The surface covered by the binder consisted mainly of two loops of the target, the Activator of Hsp90 ATPase homologue 1/2-like C-terminal domain-containing protein from Kiloniella. One loop presented hydrophobic side chains and exposed backbone, while the other offered a charged, polar patch. None of the binders described here was made or assayed, and all structures and binding effects are predictions.

Target sequence: MEQAEFTLVIERVFDAPREQVWKAWTDRDIRMQWLSPKDFSVRQDDGRICAGHEYKACMISSAGKESRYAGEYREVKEPEKLVFTHTWQNDTCGVPYIETLCTVLLEETVDGKTKMIFTQAGLRSADARRSHNGGWSECFDKLQAVV

Starting minibinder, 94 residues: SEEDLSIEELAELFERLTERAPGSPEEKEEVRRKLRRLLEAVRRLERSGSKSDYREALDRFLKLYELYKEGRVDKRVIKILKARLTRLYKKIMS

Folding the sequences together gives this model.
Amino acid sequence: MEQAEFTLVIERVFDAPREQVWKAWTDRDIRMQWLSPKDFSVRQDDGRICAGHEYKACMISSAGKESRYAGEYREVKEPEKLVFTHTWQNDTCGVPYIETLCTVLLEETVDGKTKMIFTQAGLRSADARRSHNGGWSECFDKLQAVV
Amino acid sequence: SEEDLSIEELAELFERLTERAPGSPEEKEEVRRKLRRLLEAVRRLERSGSKSDYREALDRFLKLYELYKEGRVDKRVIKILKARLTRLYKKIMS
Repeated sequence: MEQAEFTLVIERVFDAPREQVWKAWTDRDIRMQWLSPKDFSVRQDDGRICAGHEYKACMISSAGKESRYAGEYREVKEPEKLVFTHTWQNDTCGVPYIETLCTVLLEETVDGKTKMIFTQAGLRSADARRSHNGGWSECFDKLQAVV
Repeated sequence: SEEDLSIEELAELFERLTERAPGSPEEKEEVRRKLRRLLEAVRRLERSGSKSDYREALDRFLKLYELYKEGRVDKRVIKILKARLTRLYKKIMS
């Protein structure tokens, strides 16, 4: 059996209305506050969110190390679904990465909060899934703080 | 050229380079294991041309690359593997 691609799934409930969580994903100024793991910051070269739009971004560690990534927004269904590709641009090792696909689904809960289901498909290994789970989880802890 | 070596020729070259590299025998054996697994993955990738096999080869290369950052892998090993994996990527994506 060939080694299958790996999919990450994170479910979170945010104490905020769905419109606020959607805005935190789609408003560049808000997104730049939370879209990096703990002790990282992020730059993005264009904040526009629409299907077919490409983006480039860079996470910066506290020591100044840059980790670049890029992708394309594939589906933007306000206020409930955002789909985009994500590919690390790893110039340090010099070997190309294959893209992954991220999906954000937002559901209203009965008590007026927001359930988010985040997936990232096409990861290369269980170790990569574990590492990405950690990084995304830290992002989502910060997301709660800005909504 | 080094880009055209067979997997068997690469294994022999990489063994010579690993023997000369710094490290304890245990550390060198770890490098040998990672190289063997990576070359097996590259062989499968060369046969199949599939994205799935590229993902595996990439993952194994990245694990080896961590040892290179620690100074445990000769830079020629990394240079040759980079070129080979990049060429294979281009074939898959063309």

The binder engaged through its third helix, which carried the contacts from Lys51 to Tyr65, and its fourth, which carried those from Lys82 to Met93. Both lay against the target loop running from Thr92 to Glu99, and the third also met the loop from Gly122 to Ser125. Each variant was built on the running best, initially the starting design.

The R55W/Y65H variant was predicted to underperform the running best by a wide margin. Binder Arg55 had formed a salt bridge with target Glu5 and a hydrogen bond to the Gly122 backbone, while binder Tyr65 had bonded to the backbone of target Thr92. Tryptophan lacks the charge and histidine the reach, so either may have contributed, but no reliable pose was obtained.

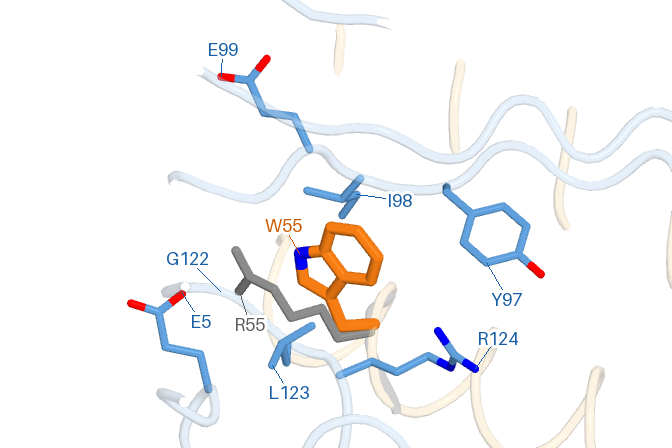
R55W overlaid on the earlier pose near target Glu5, Gly122 and Arg124, with the old side chain gray, the new one orange and target residues blue. Each close-up shows one of several predicted models, with close polar atoms joined by dashes; the description keeps to bonds found in a majority of the models.

With D53L/D59H, modelled binding deteriorated. Binder Asp53 had no stable contact, whereas Asp59 had paired with target Arg124 and hydrogen-bonded to Ser125. Removing the carboxylate that complemented this patch is the likelier cause, although the variant's placement was uncertain.

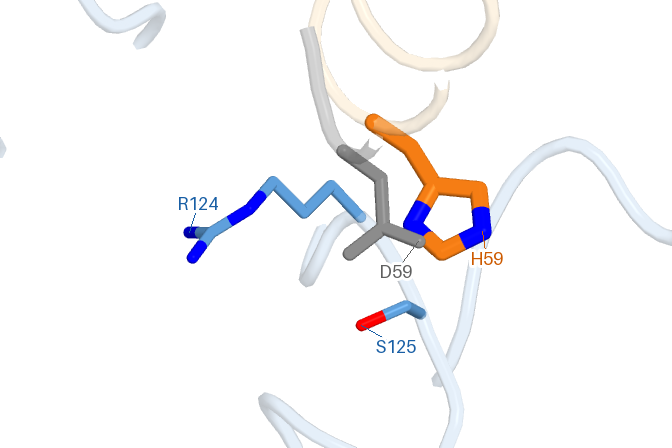
D59H beside target Arg124 and Ser125.

Judged against the running best, L58A/D59N conferred greatly diminished predicted binding. Binder Leu58 had rested against target Val95, Tyr97 and Arg124, spanning both loops. The new contacts could not be established, but alanine would be expected to leave a cavity, and asparagine preserves the shape of aspartate without its charge.

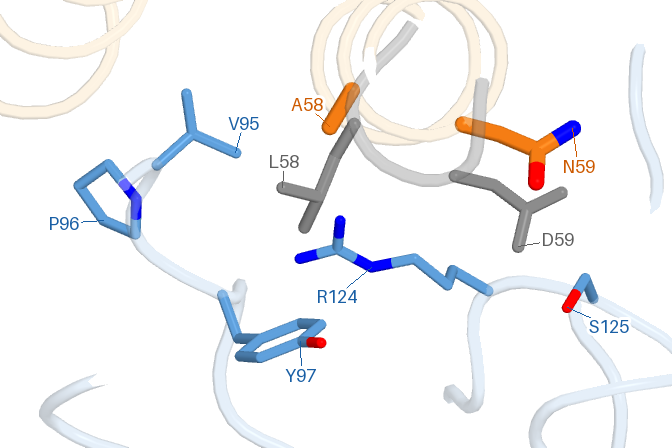
L58A and D59N with target Val95, Tyr97, Arg124 and Ser125.

The complex bearing K51R/D59N was predicted to be much looser than that of the running best. Binder Lys51 had lain against target Ile98, and arginine retains a long, cationic side chain. Suspicion therefore falls on the loss of the salt bridge to target Arg124, though neither mutation was tried alone and no dependable pose emerged.

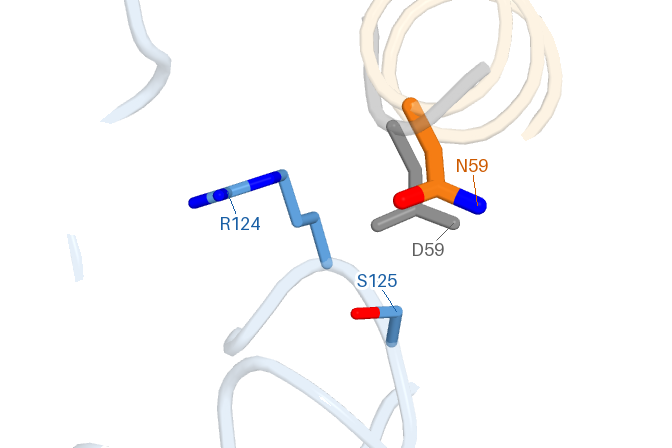
D59N next to target Arg124 and Ser125.

D59Y/K82A was computed to be a large setback. On the fourth helix, binder Lys82 had stretched along target Cys93, Gly94 and Val95, bonding to the Cys93 backbone. Alanine cannot reach as far, and tyrosine at 59 puts a bulky neutral ring in place of a compact acid. The hold on both loops may have suffered, but the arrangement remained unresolved.

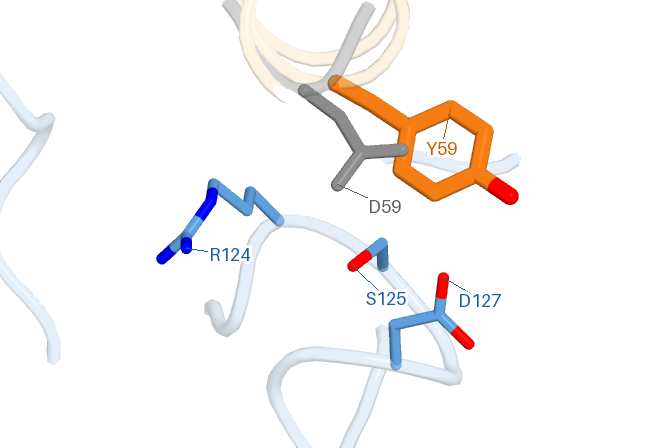
D59Y with target Arg124, Ser125 and Asp127.

In this binder, Y54L/R55Q sharply reduced predicted binding. Binder Tyr54 had hydrogen-bonded to the backbone of target Pro96 and leaned on Ile98. The leucine side chain cannot make that bond, and glutamine at 55 cannot form a salt bridge with target Glu5. Without a trustworthy pose, both explanations remain conjectural.

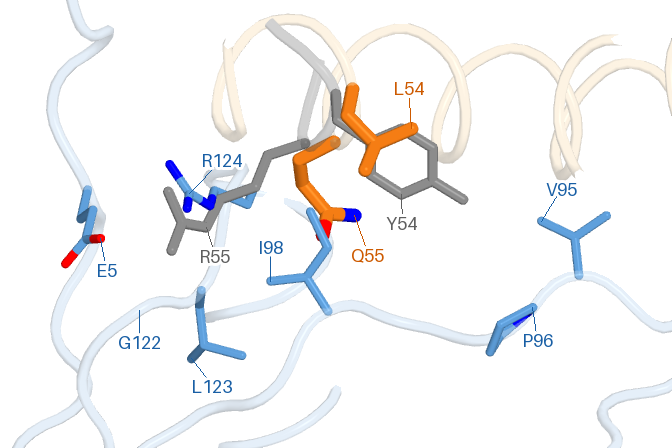
Y54L and R55Q among target Glu5, Pro96, Ile98 and Gly122.

The Y65K/Y89R variant fell far below the running best in the predictions. The two binder tyrosines had covered opposite ends of the hydrophobic loop, Tyr65 at target Thr92 and Cys93, and Tyr89 at Pro96 and Ile98. Flexible, charged chains are plausibly poor substitutes for rings on such a surface, and the binder could not be placed with confidence.

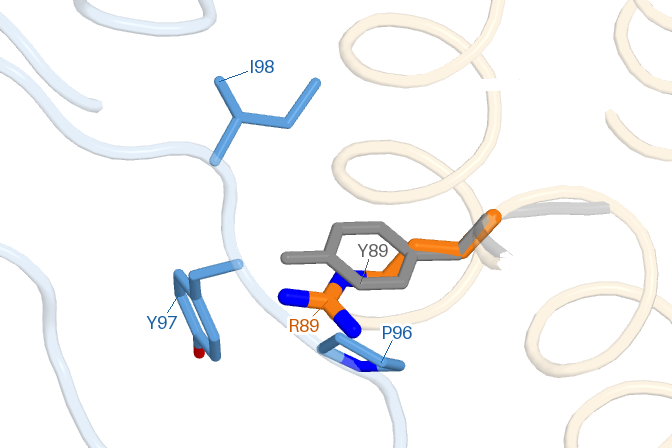
Y89R overlaid on the earlier pose, with target Pro96, Tyr97 and Ile98.

With D53Q/K82M, computed binding deteriorated severely. Since binder Asp53 made no lasting contact, the change at Lys82 is the more probable cause. Methionine offers a similar nonpolar length but no amine to donate a hydrogen bond to the target backbone. No settled pose was available to confirm this, and an effect of D53Q cannot be excluded.

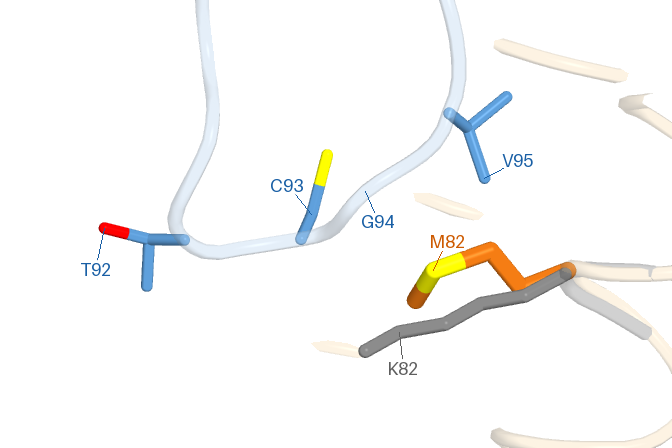
K82M overlaid on the earlier pose, with target Cys93, Gly94 and Val95.

Relative to the running best, D59S/K82Y gave much weaker predicted binding. Serine at binder position 59 is short and uncharged, a poor partner for target Arg124, while a rigid tyrosine at 82 may not follow the target loop as lysine had. The binding geometry was again uncertain.

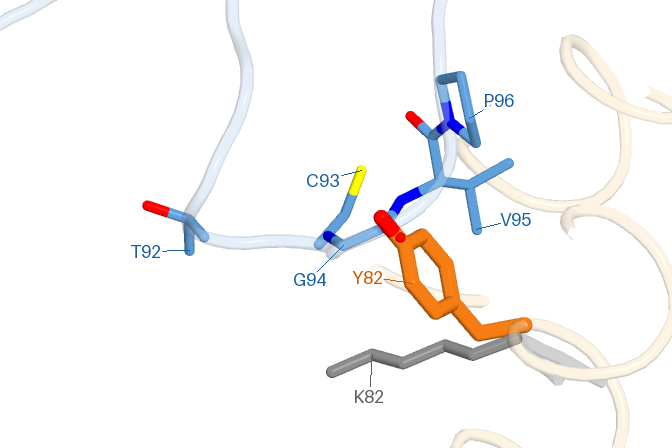
K82Y overlaid on the earlier pose, along target Thr92 to Pro96.

The complex formed with R32M/Y65K was expected to be looser than with the running best. Binder position 32, on the second helix, had no steady contact before or after. Lys65 still touched target Cys93, but bonded to the backbone of Asp91 instead of Thr92, and binder Ser52 gained a contact with target Ala4. These gains apparently did not make up for the lost ring, unless R32M acted indirectly.

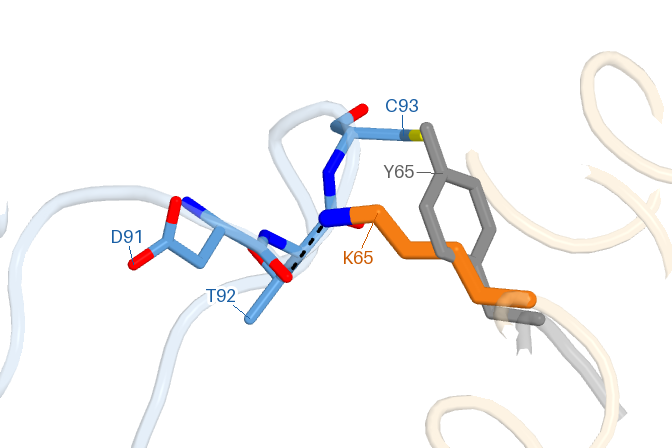
Y65K beside target Asp91, Thr92 and Cys93.

D59F/Y89A was a major predicted setback. Phenylalanine at binder position 59 can reproduce neither polar interaction with target Arg124 and Ser125, and alanine at 89 removes the ring that had covered target Pro96 and Ile98. Either loss could explain why no convincing pose was found.

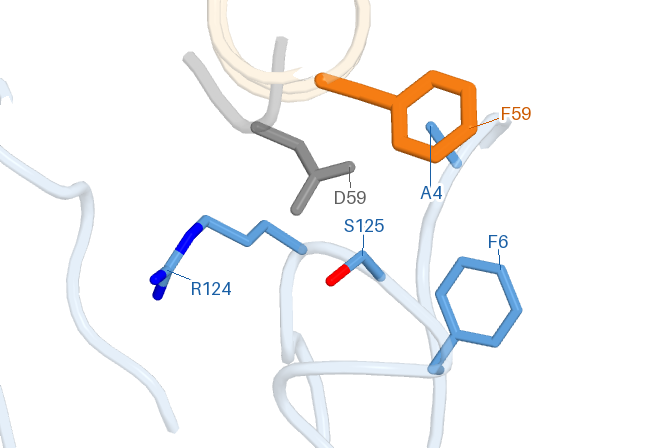
D59F with target Ala4, Phe6, Arg124 and Ser125.

Introducing R55S/T86F reduced modelled binding. Binder Ser55 still touched target Arg124, but the interactions with Glu5, Ile98 and Gly122 were gone. On the fourth helix, Phe86 met target Pro96 as threonine had, while binder Met93 lost contact with Ile98. The shortened side chain at 55 offers the readiest explanation.

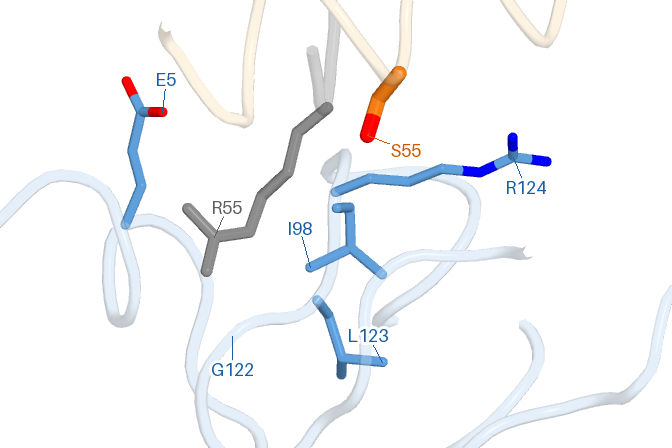
R55S among target Glu5, Ile98, Gly122 and Arg124.

The R55M/T86Y variant was predicted to underperform the running best heavily. Methionine mimics the aliphatic stem of binder Arg55 but lacks its charged, hydrogen-bonding tip, and tyrosine at 86 may have crowded target Pro96. The pose was too uncertain to show why this pair fared worse than the preceding one.

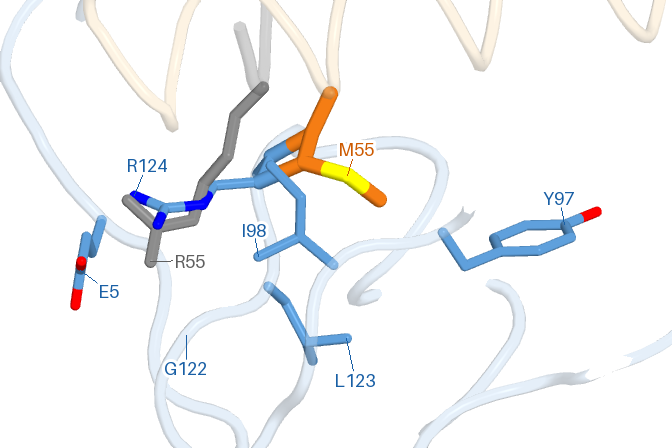
R55M near target Glu5, Ile98, Gly122 and Arg124.

With E3A/T86V, predicted binding improved, and both mutations were carried forward. Binder position 3, in a loop, had no stable target contact in either form. Val86 only grazed target Gly94 and Pro96, whereas threonine had packed against Pro96, and binder Arg55 lost its salt bridge to target Glu5. A small nonpolar residue may suit this environment, but the contacts do not account for the gain.

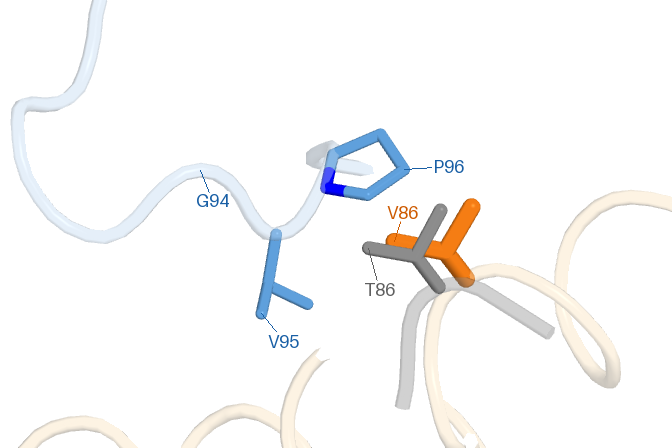
T86V beside target Gly94, Val95 and Pro96.

Judged against the new running best, R55E/Y65F conferred greatly diminished computed binding. Binder Arg55 had still bonded to the backbone of target Gly122 and lain against Arg124, while Tyr65 now only packed against target Cys93. Phenylalanine could in principle retain that packing, whereas glutamate cannot donate the hydrogen bond and might be repelled by target Glu99. Charge reversal is thus the more plausible cause, though no reliable pose supported it.

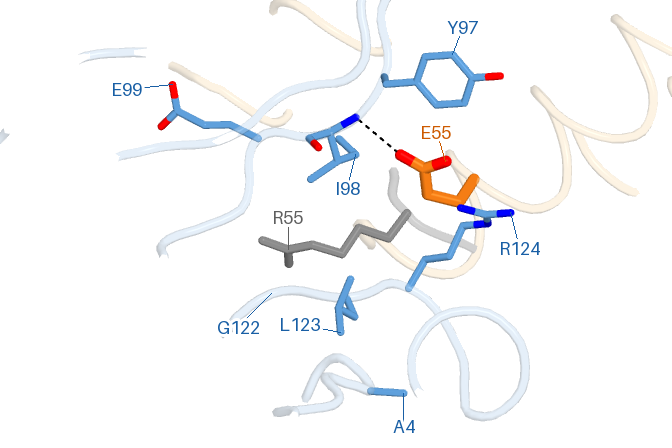
R55E with target Ile98, Glu99, Gly122 and Arg124.

The complex bearing L58H/I80V was predicted to be tighter, and this variant became the running best. Binder His58 kept the packing against target Val95 and Tyr97, gave up that against Arg124, and added hydrogen bonds to the backbone of Val95 and Pro96. Binder Arg55 also gained a bond to the backbone of target Glu99. Position 80, on the binder's fourth helix, made no steady contact before or after. The gain therefore probably came from a ring able both to pack and to satisfy exposed backbone, although L58H was not examined alone.

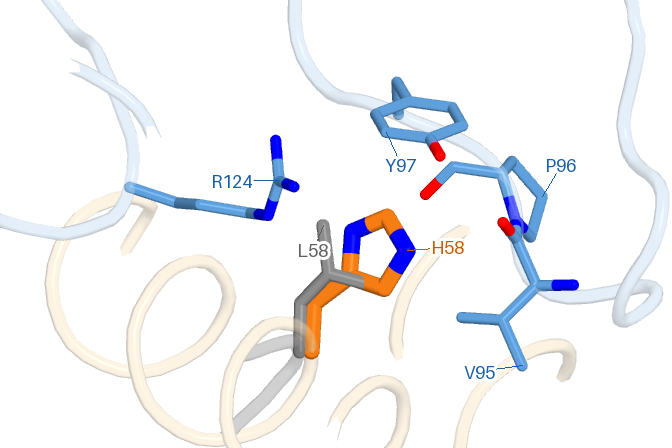
L58H among target Val95, Pro96, Tyr97 and Arg124.

In this background, K51R/Y54I strongly reduced predicted binding. Binder Lys51 and Tyr54 had both rested on target Ile98, with Tyr54 also bonding to the Pro96 backbone. Isoleucine, like leucine earlier, lacks the ring and hydroxyl, which may explain the result. However, the pose was indeterminate, and K51R had also featured in an earlier large loss.

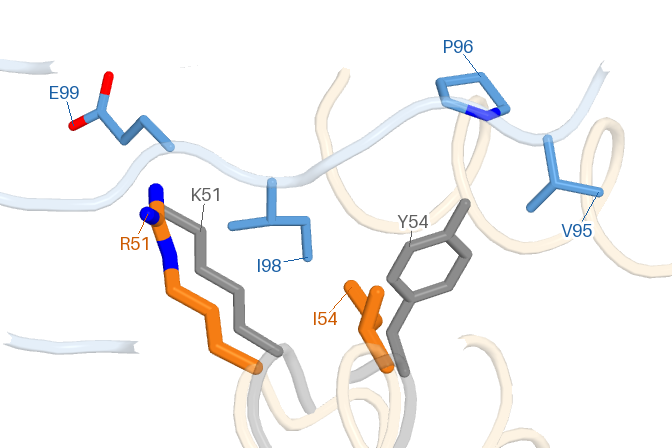
K51R and Y54I overlaid on the earlier pose, with target Val95, Pro96, Ile98 and Glu99.

The best design overall carried E3A/L58H/I80V/T86V. It was predicted to bind far better than the starting design, and its interface was modelled with confidence.

Final sequence: SEADLSIEELAELFERLTERAPGSPEEKEEVRRKLRRLLEAVRRLERSGSKSDYREAHDRFLKLYELYKEGRVDKRVIKVLKARLVRLYKKIMS

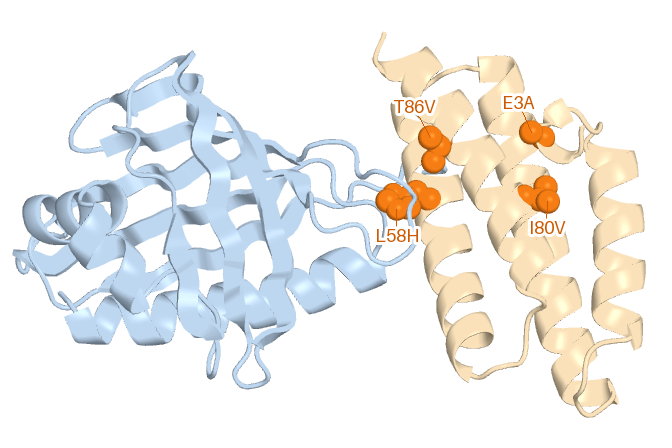
The whole final complex, with the target pale blue, the binder pale orange and the side chains of E3A/L58H/I80V/T86V as orange spheres.

Taken together, the predictions favored a binder that covered the target's hydrophobic loop while hydrogen-bonding to its backbone. Binder Tyr54, His58 and Tyr65 did both, using rings with polar groups, supported by packing from Phe61, Leu62, Leu85, Tyr89 and the long chains of Lys51 and Lys82. At the polar patch, the preferred design placed the acidic Asp59 against target Arg124 and Ser125, the long donor Arg55 against the backbone of target Glu99 and Gly122, and Lys63 against target Asp127. A small valine at binder position 86 accompanied a gain, whereas aromatic residues there accompanied losses. Because mutations always came in pairs, individual assignments remain inferences, but the predictions argue against removing the charge at binder positions 55, 59 or 82, shrinking position 58 to alanine, or replacing the interface tyrosines.